User: What is the target, and where does the binder sit on it? These are the starting sequences.

Target: MELSPSEYVVKERIPANLFRSVEAVGGRLTITNERLLFTPHMINIQTESVEINMADIVGVEKRNTMGLVPNGIKITNRYGSEFKFVVYKRAQLIELINQYRVYGMSPDSNRIY

Nanobody: QVQLVESGGGMVQPGGSLRLSCAASGFYFKFLEQSWVRRAPGKGPYWVSTIHTIHDLPDYADSVKGRFTISRDNAKNTLYLQMNSLKPEDTALYYCAKKVFNPLGPFFYWGQGTQVTVSS

Predicted starting complex, target first:
């Protein structure tokens, strides 16, 4: 994992499953101040890592598995892609993502368009 | 351009309640999400709550969960924050932020903020 000069790790090695159209892929999720990185487990999977830039996130919302199990989140980016994760302690994860994806929540720091 | 105006702030004793409003005016294509963010003196921005346009439940920072309720009235283009059981640590300038689609990155419209002061 290569970090940019302004980038730092917020939380790493978060156990997660990423749902694809027909299967769930197990792996680890890392959160930095600039992105989420999902790395599939090397043992059973030959899939690419998934990177979600904080600046591209337009939605983070709860998603219950089968409508009952409160263990899922859905992240939507500005390109219309949806990323569906099953994670432990999802409320804490949603808070972390929201605290970092809303870059420039102060009028003083981010009015660049 | 879009303008956002917050109101409803004030001075209140611990345990009190306030209701903040954020009225939007001007032309806009769509808001994707609407948020409350606060900034205490000498502190950085702190995310409080977000409500989304479609298929979403409100989300709250852990420190306000159970005490604050975010809501909106789309007909009036107004966002609300009901704040109950207020604590001194809730003292801050409260901003309304509404995120629009922007292919170049996140693009927010901001209000001027409304001051909330919780003290004896």
């Amino acid at each position: 994992m290569e970090l940019s000069p302004s980038e730092y790790v917020v939380k790493e090695r978060i156990p997660a499953n990423l749902f694809r159209s027909v299967e769930a892929v197990g792996g680890r999720l890392t959160i930095t101040n600039e992105r989420l990185l999902f790395t599939p487990h090397m043992i059973n999977i030959q899939t690419e890592s998934v990177e979600i830039n904080m600046a591209d996130i337009v939605g983070v919302e709860k998603r219950n598995t089968m409508g009952l199990v409160p263990n899922g989140i859905k992240i939507t980016n500005r390109y219309g892609s949806e990323f569906k994760f099953v994670v432990y302690k999802r409320a804490q994860l949603i808070e972390l993502i929201n605290q970092y994806r809303v870059y420039g929540m102060s009028p003083d720091s981010n009015r660049i368009y | 351009q879009v303008q956002l105006v917050e109101s409803g702030g004030g001075m209140v004793q611990p345990g009190g309640s306030l209701r903040l409003s954020c009225a939007a005016s001007g032309f806009y294509f769509k808001f994707l999400e609407q948020s409350w963010v606060r900034r205490a003196p000498g502190k950085g921005p702190y995310w409080v709550s977000t409500i989304h346009t479609i298929h979403d439940l409100p989300d709250y920072a852990d420190s306000v969960k159970g005490r604050f309720t975010i809501s909106r009235d789309n007909a009036k283009n107004t966002l609300y924050l009901q704040m109950n059981s207020l604590k001194p640590e809730d003292t801050a300038l409260y901003y309304c932020a509404k995120k629009v689609f922007n292919p170049l990155g996140p693009f927010f419209y901001w209000g001027q903020g409304t001051q909330v002061t919780v003290s004896s």

Model: The target is a GRAM domain-containing protein from Paenibacillaceae, or possibly one domain of it. Its site includes a strand from Val58 to Lys62, a helix bearing Glu95, Asn98, Gln99 and Arg101, and nearby loops, including the C-terminal tail. Numbering runs sequentially along each chain and follows no antibody scheme. All structures and binding effects here are computed, and none has been tested by experiment.

User: With the starting nanobody as the baseline, what does Tyr46 to Glu do?

Model: It is predicted to destabilize the complex. Tyr46, in the binder's framework, only grazes target Glu95 and Gln99. A carboxylate might be repelled by Glu95, but the mutant has no reliable pose to confirm this.

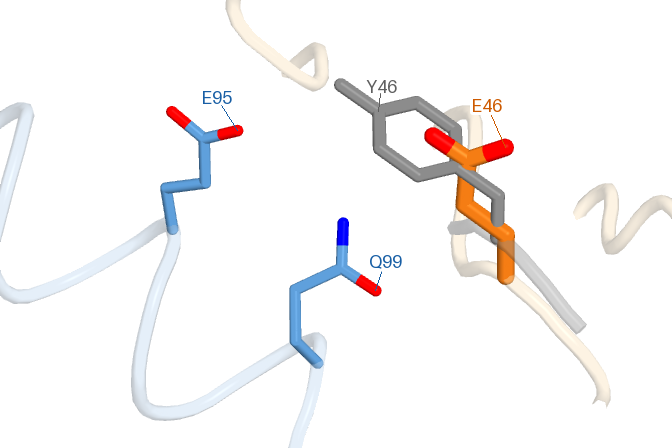
Binder Tyr46 to Glu near target Glu95 and Gln99, with the old side chain gray, the new one orange and target residues blue. Here and below, any dashes link polar atoms that lie close in one sampled model; the description keeps to bonds found in a majority of the models.

User: What about Lys99 to Tyr, in CDR3?

Model: This mutant is less likely to bind, by the model. Binder Lys99 hydrogen-bonds to the backbone of target Ile57 and rests against Val58, although it lies near the like charge of target Arg101. The mutant's placement is uncertain, but those contacts may be worth more than relief from the repulsion.

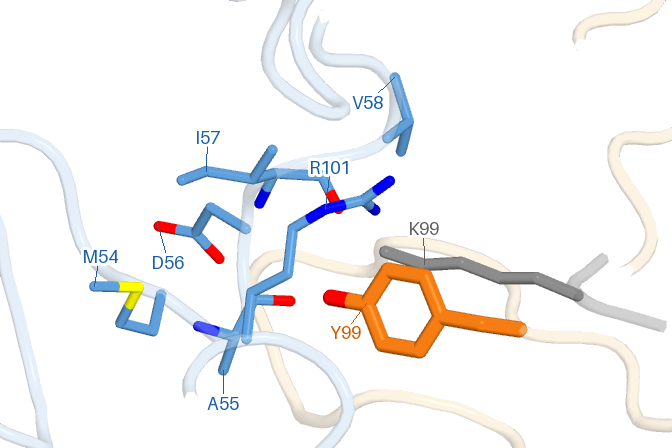
Binder Lys99 to Tyr, overlaid on the baseline pose, with target Ile57, Val58 and Arg101.

User: And Tyr46 to Glu together with His52 to Tyr?

Model: The pair underperforms in silico. In the baseline, His52 of CDR2 hydrogen-bonds to the backbone of target Val60, a geometry the longer tyrosine may not match. No dependable pose emerges, and since Glu46 is unfavorable alone, the share due to Tyr52 is unknown.

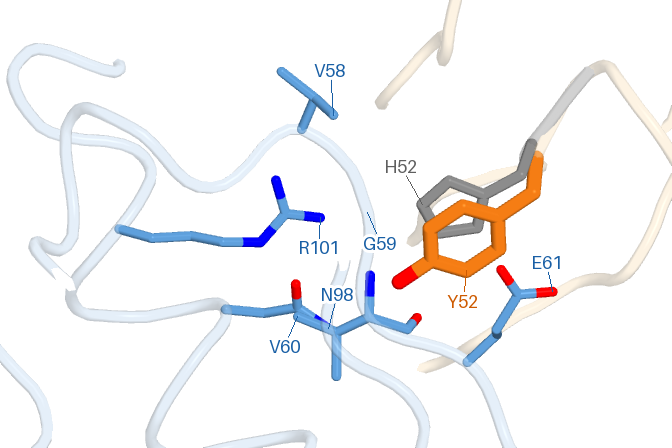
Binder His52 to Tyr, overlaid on the baseline pose, with target Val60, Glu61 and Arg101.

User: How does Tyr46 to Thr fare?

Model: It is inferior by the score, and its pose is unresolved. Threonine is neutral, so repulsion cannot explain both replacements. The tyrosine ring may matter more than its light contact with the target helix suggests.

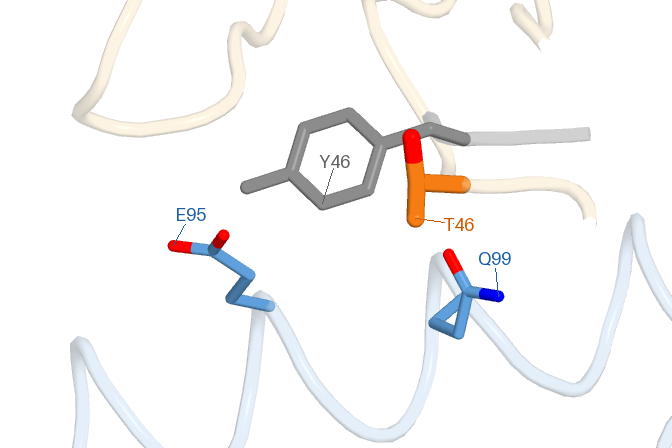
Binder Tyr46 to Thr beside target Glu95 and Gln99.

User: What if His52 to Tyr comes with Pro106 to Ile?

Model: Together they are predicted to impair binding. Pro106, in CDR3, merely brushes target Ala55, whereas His52 has its hydrogen bond to target Val60. Disturbing that bond is a plausible cost, but the mutant cannot be placed reliably and neither mutation is isolated.

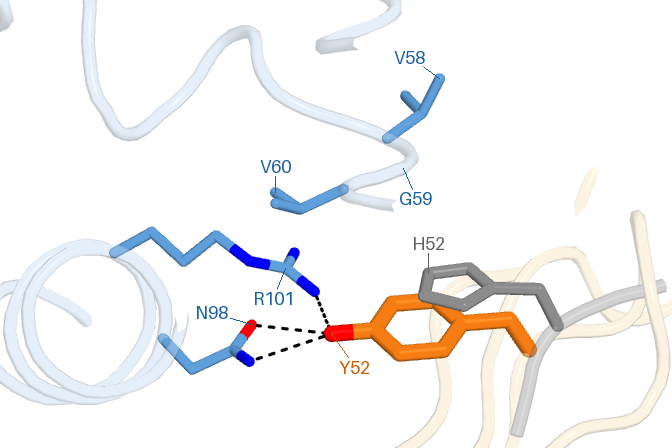
Binder His52 to Tyr among target Val58, Gly59, Val60, Asn98 and Arg101.

User: And Tyr46 to Glu with Pro103 to Gly?

Model: By the model, this mutant is less likely to bind. Binder Pro103 has no persistent target contact, and glycine would generally loosen a loop. With the pose in doubt, all that follows is that Gly103 does not rescue Glu46.

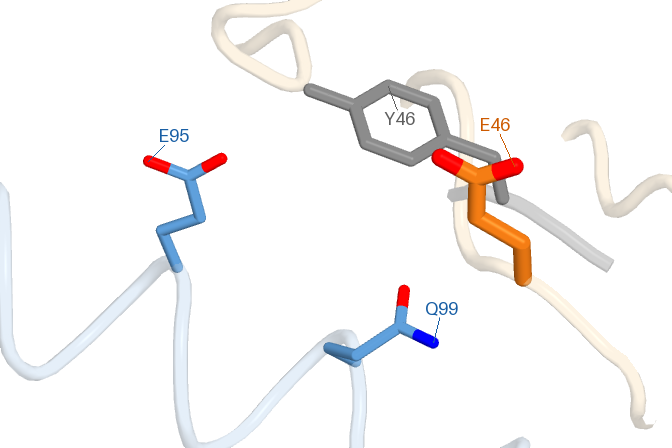
Binder Tyr46 to Glu with target Glu95 and Gln99.

User: What does Thr50 to Tyr do?

Model: It underperforms in silico, so the starting design remains the baseline. Thr50, in CDR2, makes no lasting contact with the target. A bulky ring might crowd its neighbors at the interface, though there is no trustworthy pose to show it.

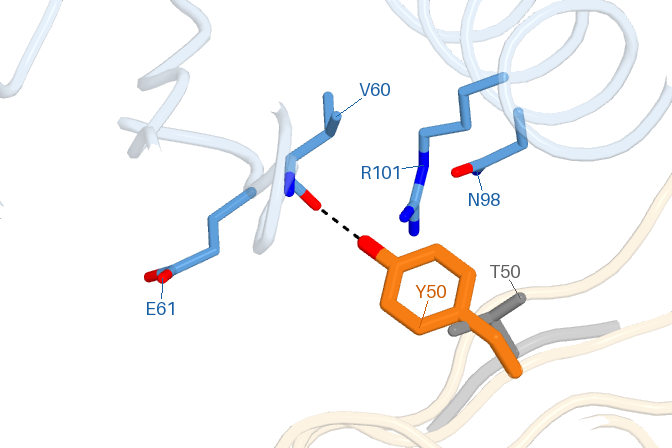
Binder Thr50 to Tyr near target Val60, Glu61, Asn98 and Arg101.

User: How about Phe101 to Trp with Pro106 to Ala?

Model: This pair is predicted to improve binding and becomes the baseline. Where proline only brushed target Ala55, binder Ala106 lies against target Tyr113, and their backbones share a hydrogen bond. Removing proline frees a backbone NH and relaxes the loop, which may help. Binder Phe101 rested on target Arg78, while Trp101 has no consistent partner. Neither mutation can be credited alone.

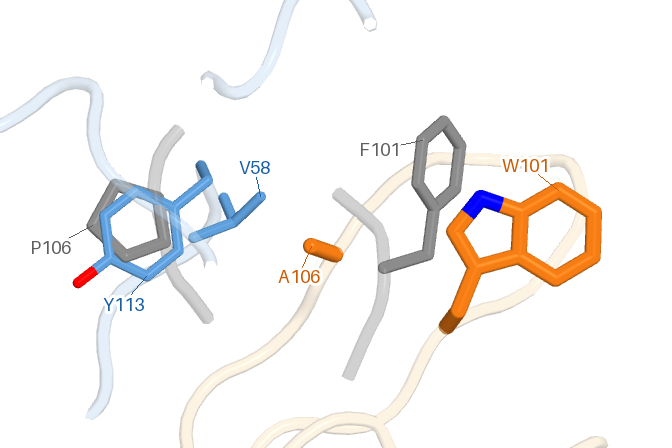
Binder Pro106 to Ala and Phe101 to Trp with target Val58 and Tyr113, the old binder overlaid on the new pose.

User: From there, what about Trp47 to Leu with Phe108 to Asn?

Model: The mutant is far inferior by the score. Framework Trp47 lies across target Glu95, Asn98 and Gln99, and its backbone hydrogen-bonds to Gln99. Binder Phe108 sits against target Met105 and Tyr113. Losing both aromatic side chains probably removes much buried surface, and no convincing pose remains.

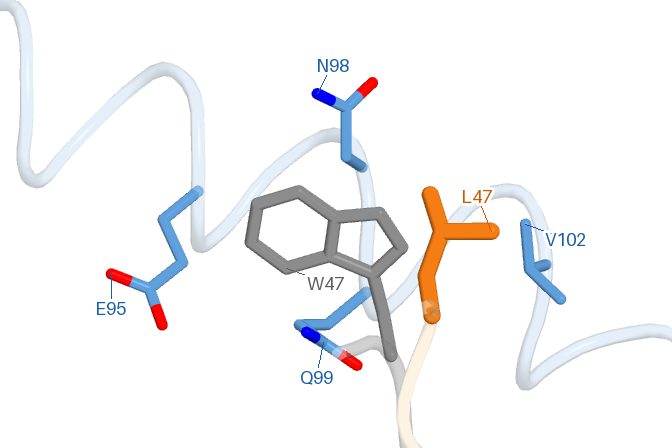
Binder Trp47 to Leu with target Glu95, Asn98, Gln99 and Val102.

User: And Trp47 to Tyr alone?

Model: It is predicted to destabilize the complex greatly, and the binder's position becomes uncertain. Aromatic character alone seems insufficient, perhaps because covering this stretch of target helix takes the broader indole.

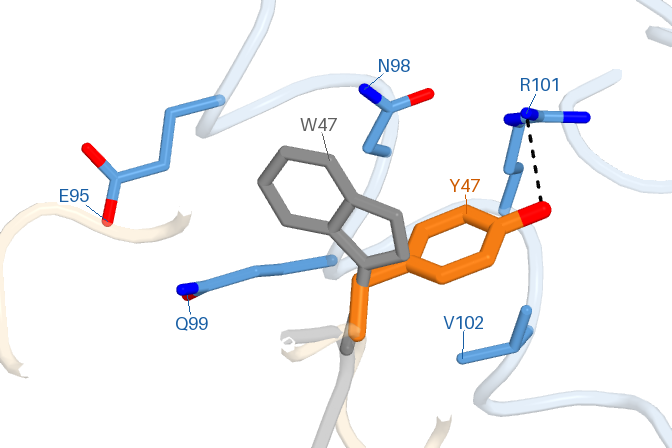
Binder Trp47 to Tyr beside target Glu95, Asn98, Gln99, Arg101 and Val102.

User: What happens with Phe108 to Tyr?

Model: It performs about the same in silico and is not kept. Binder Tyr108 retains the contact with target Met105 but gives up Tyr113. A ring against methionine may be what counts in this baseline, with the hydroxyl adding no evident benefit.

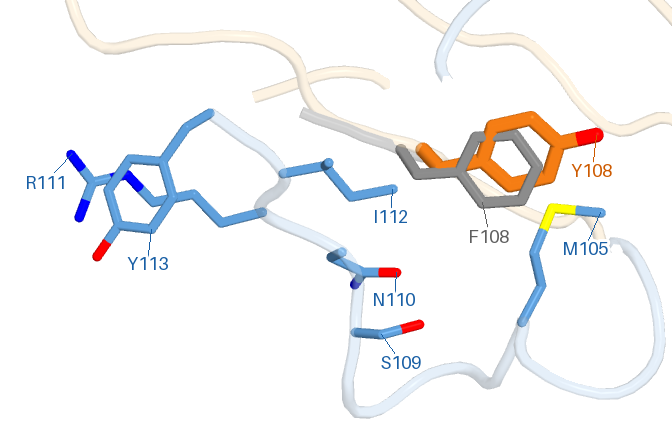
Binder Phe108 to Tyr with target Met105 and Ser109 through Tyr113.

User: And Ala106 to Ile?

Model: Predicted binding is essentially unchanged, and alanine stays. Binder Ile106 loses the packing and hydrogen bond with target Tyr113 and only skims Val58. That suggests the Ala106 contacts are dispensable, so they are a doubtful explanation for the earlier gain.

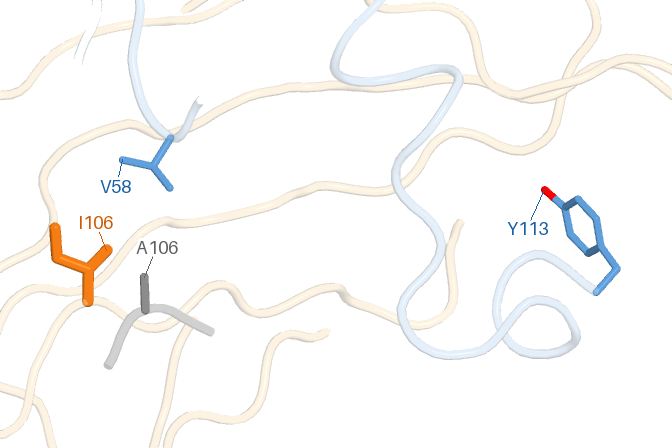
Binder Ala106 to Ile with target Val58 and Tyr113.

User: What does Trp47 to Asn do?

Model: The model makes it much less likely to bind and settles on no clear pose. Small, polar asparagine presumably cannot replace the indole's broad contact with target Glu95, Asn98 and Gln99. A need for that surface fits the leucine and tyrosine mutants too.

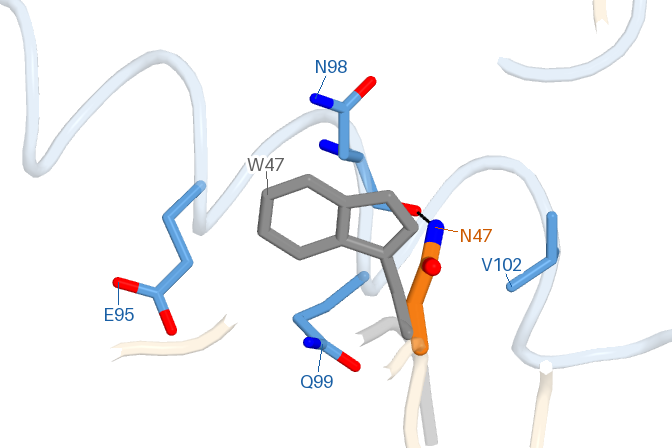
Binder Trp47 to Asn near target Glu95, Asn98, Gln99 and Val102.

User: How does Tyr46 to Leu compare?

Model: It is inferior by the score. In this baseline, binder Tyr46 rests against target Gln99, whereas leucine only grazes Gln99 and Val102. The backbone of binder Pro45 gains a hydrogen bond to Gln99, apparently without compensating. Acidic, polar and aliphatic replacements all fall short, suggesting a preference for the ring.

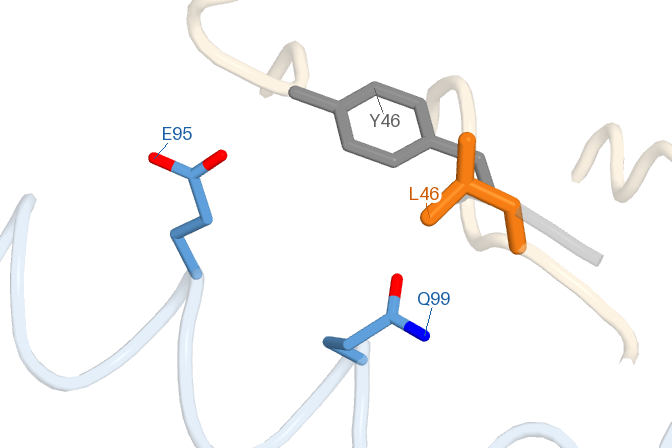
Binder Tyr46 to Leu beside target Glu95 and Gln99.

User: What about Gly105 to Glu, in CDR3?

Model: It strongly outperforms the baseline in silico and is carried forward. Neither residue keeps a contact with the target. Elsewhere, binder Glu33 now meets target Gly59, and binder Trp110 meets target Asn110. Replacing flexible glycine may favor a better loop shape, but direct contacts do not explain the gain.

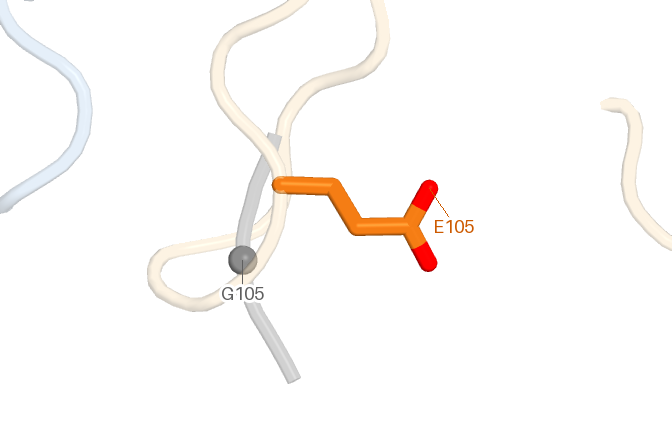
Binder Gly105 to Glu, the old binder overlaid on the new pose, with no target residue close enough to draw.

User: And Phe31 to His, in CDR1?

Model: This mutation is predicted to stabilize the complex greatly and joins the baseline. Neither ring steadily touches the target, so the effect appears indirect. Binder Leu32 shifts from target Val58 to Thr76, binder Trp101 gains contact with Val58, and binder Lys99 hydrogen-bonds to the backbone of target Ala55. Binder His52 loses its bond to target Val60, so that bond seems not to be essential.

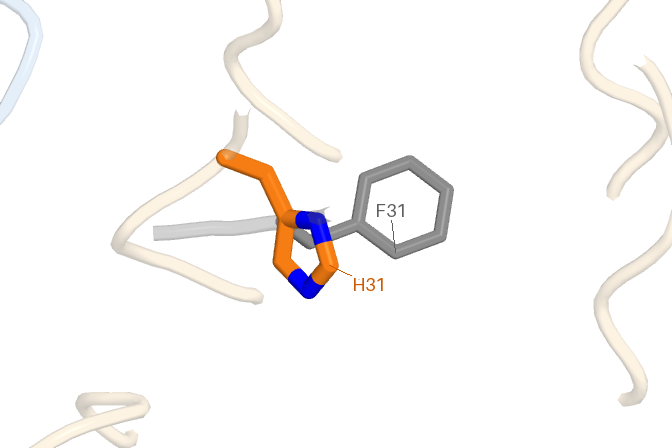
Binder Phe31 to His, with no target residue near enough to draw.

User: What do Trp101 to Tyr and Phe108 to Glu do together?

Model: They are predicted to impair binding severely. Binder Trp101 now lies against target Val58 and Arg78 and hydrogen-bonds to the Arg78 backbone; tyrosine keeps Val58 but trades Arg78 for Thr76. Binder Phe108 nestles against target Arg101, Val102 and Ile112, pairing backbones with Ile112. Glutamate instead touches target Met105 and hydrogen-bonds to Tyr113 and the Arg111 backbone, while binder Val37, Pro45 and Tyr95 leave Met105. New polar bonds, here and elsewhere, may not repay the lost hydrophobic packing, but the mutations' effects cannot be separated.

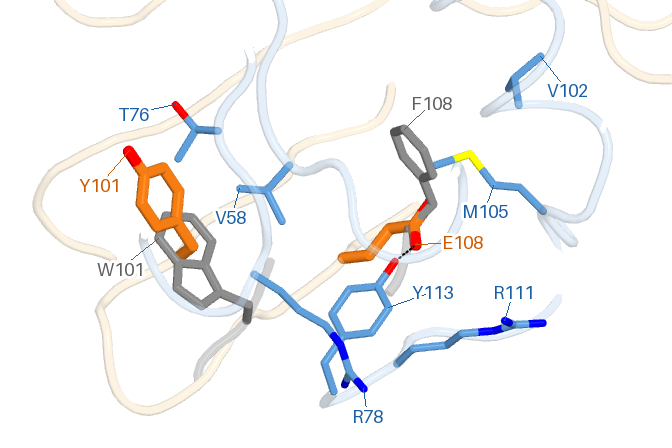
Binder Phe108 to Glu and Trp101 to Tyr with target Val58, Thr76, Arg78, Val102, Met105, Arg111 and Tyr113.

User: And Trp101 to Leu by itself?

Model: It underperforms by a wide margin in silico. Leucine holds none of tryptophan's contacts with target Val58 and Arg78. Other contacts shift too: binder Leu32 and Glu33 lose target Thr76 and Gly59 respectively, although binder His52 regains its bond to target Val60. The indole's reach and hydrogen-bonding NH probably both suit this spot.

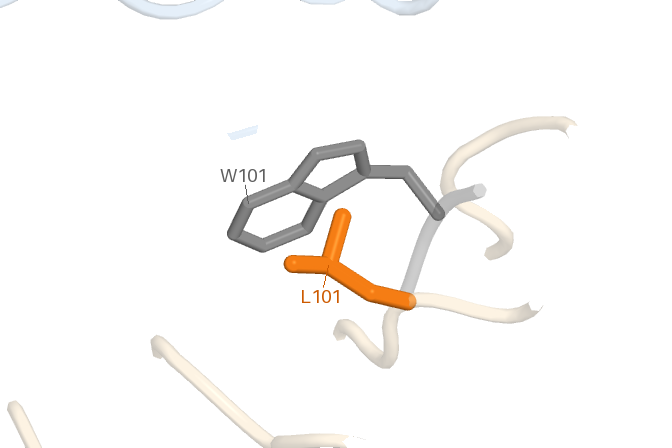
Binder Trp101 to Leu, the old binder overlaid on the new pose, with no target residue within drawing range.

User: Which design is best overall?

Model: The one combining Phe31 to His, Phe101 to Trp, Gly105 to Glu and Pro106 to Ala. It is far superior to the start by the score, and its interface is predicted with confidence.

Its sequence is: QVQLVESGGGMVQPGGSLRLSCAASGFYFKHLEQSWVRRAPGKGPYWVSTIHTIHDLPDYADSVKGRFTISRDNAKNTLYLQMNSLKPEDTALYYCAKKVWNPLEAFFYWGQGTQVTVSS

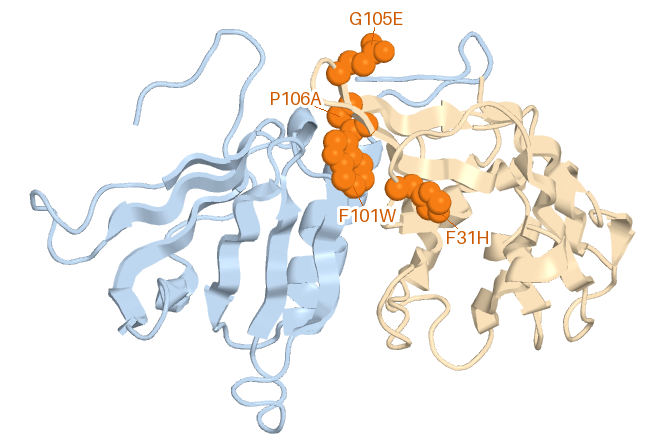
The whole final complex, with the target pale blue, the binder pale orange and side chains that differ from the start as orange spheres.

User: What does this target want from a binder?

Model: The predictions favor broad aromatic side chains in both the framework and CDR3. Binder Trp47 and Tyr46 cover the target helix around Gln99, and binder Trp101 spans target Val58 and Arg78. Binder Phe108 fits against target Val102 and Ile112, with tyrosine tolerated in an earlier baseline. His31 and Glu105 are also favored in the binder, apparently indirectly, although Glu105 touches target Tyr113 in the final model. Binder position 106 accepts alanine or isoleucine where they are compared.

Other modelled contacts are not probed by mutation. Binder Trp110 lies along the target's tail, and binder Glu33 and Asp59 form salt bridges with target Arg101 and Lys62 respectively.

Within the binder, the predictions argue against shrinking Trp47 or Trp101, removing the ring at 46, or putting tyrosine in place of Thr50 or Lys99. Tyrosine at 52 and asparagine or glutamate at 108 also look unfavorable, though they appear only alongside other mutations.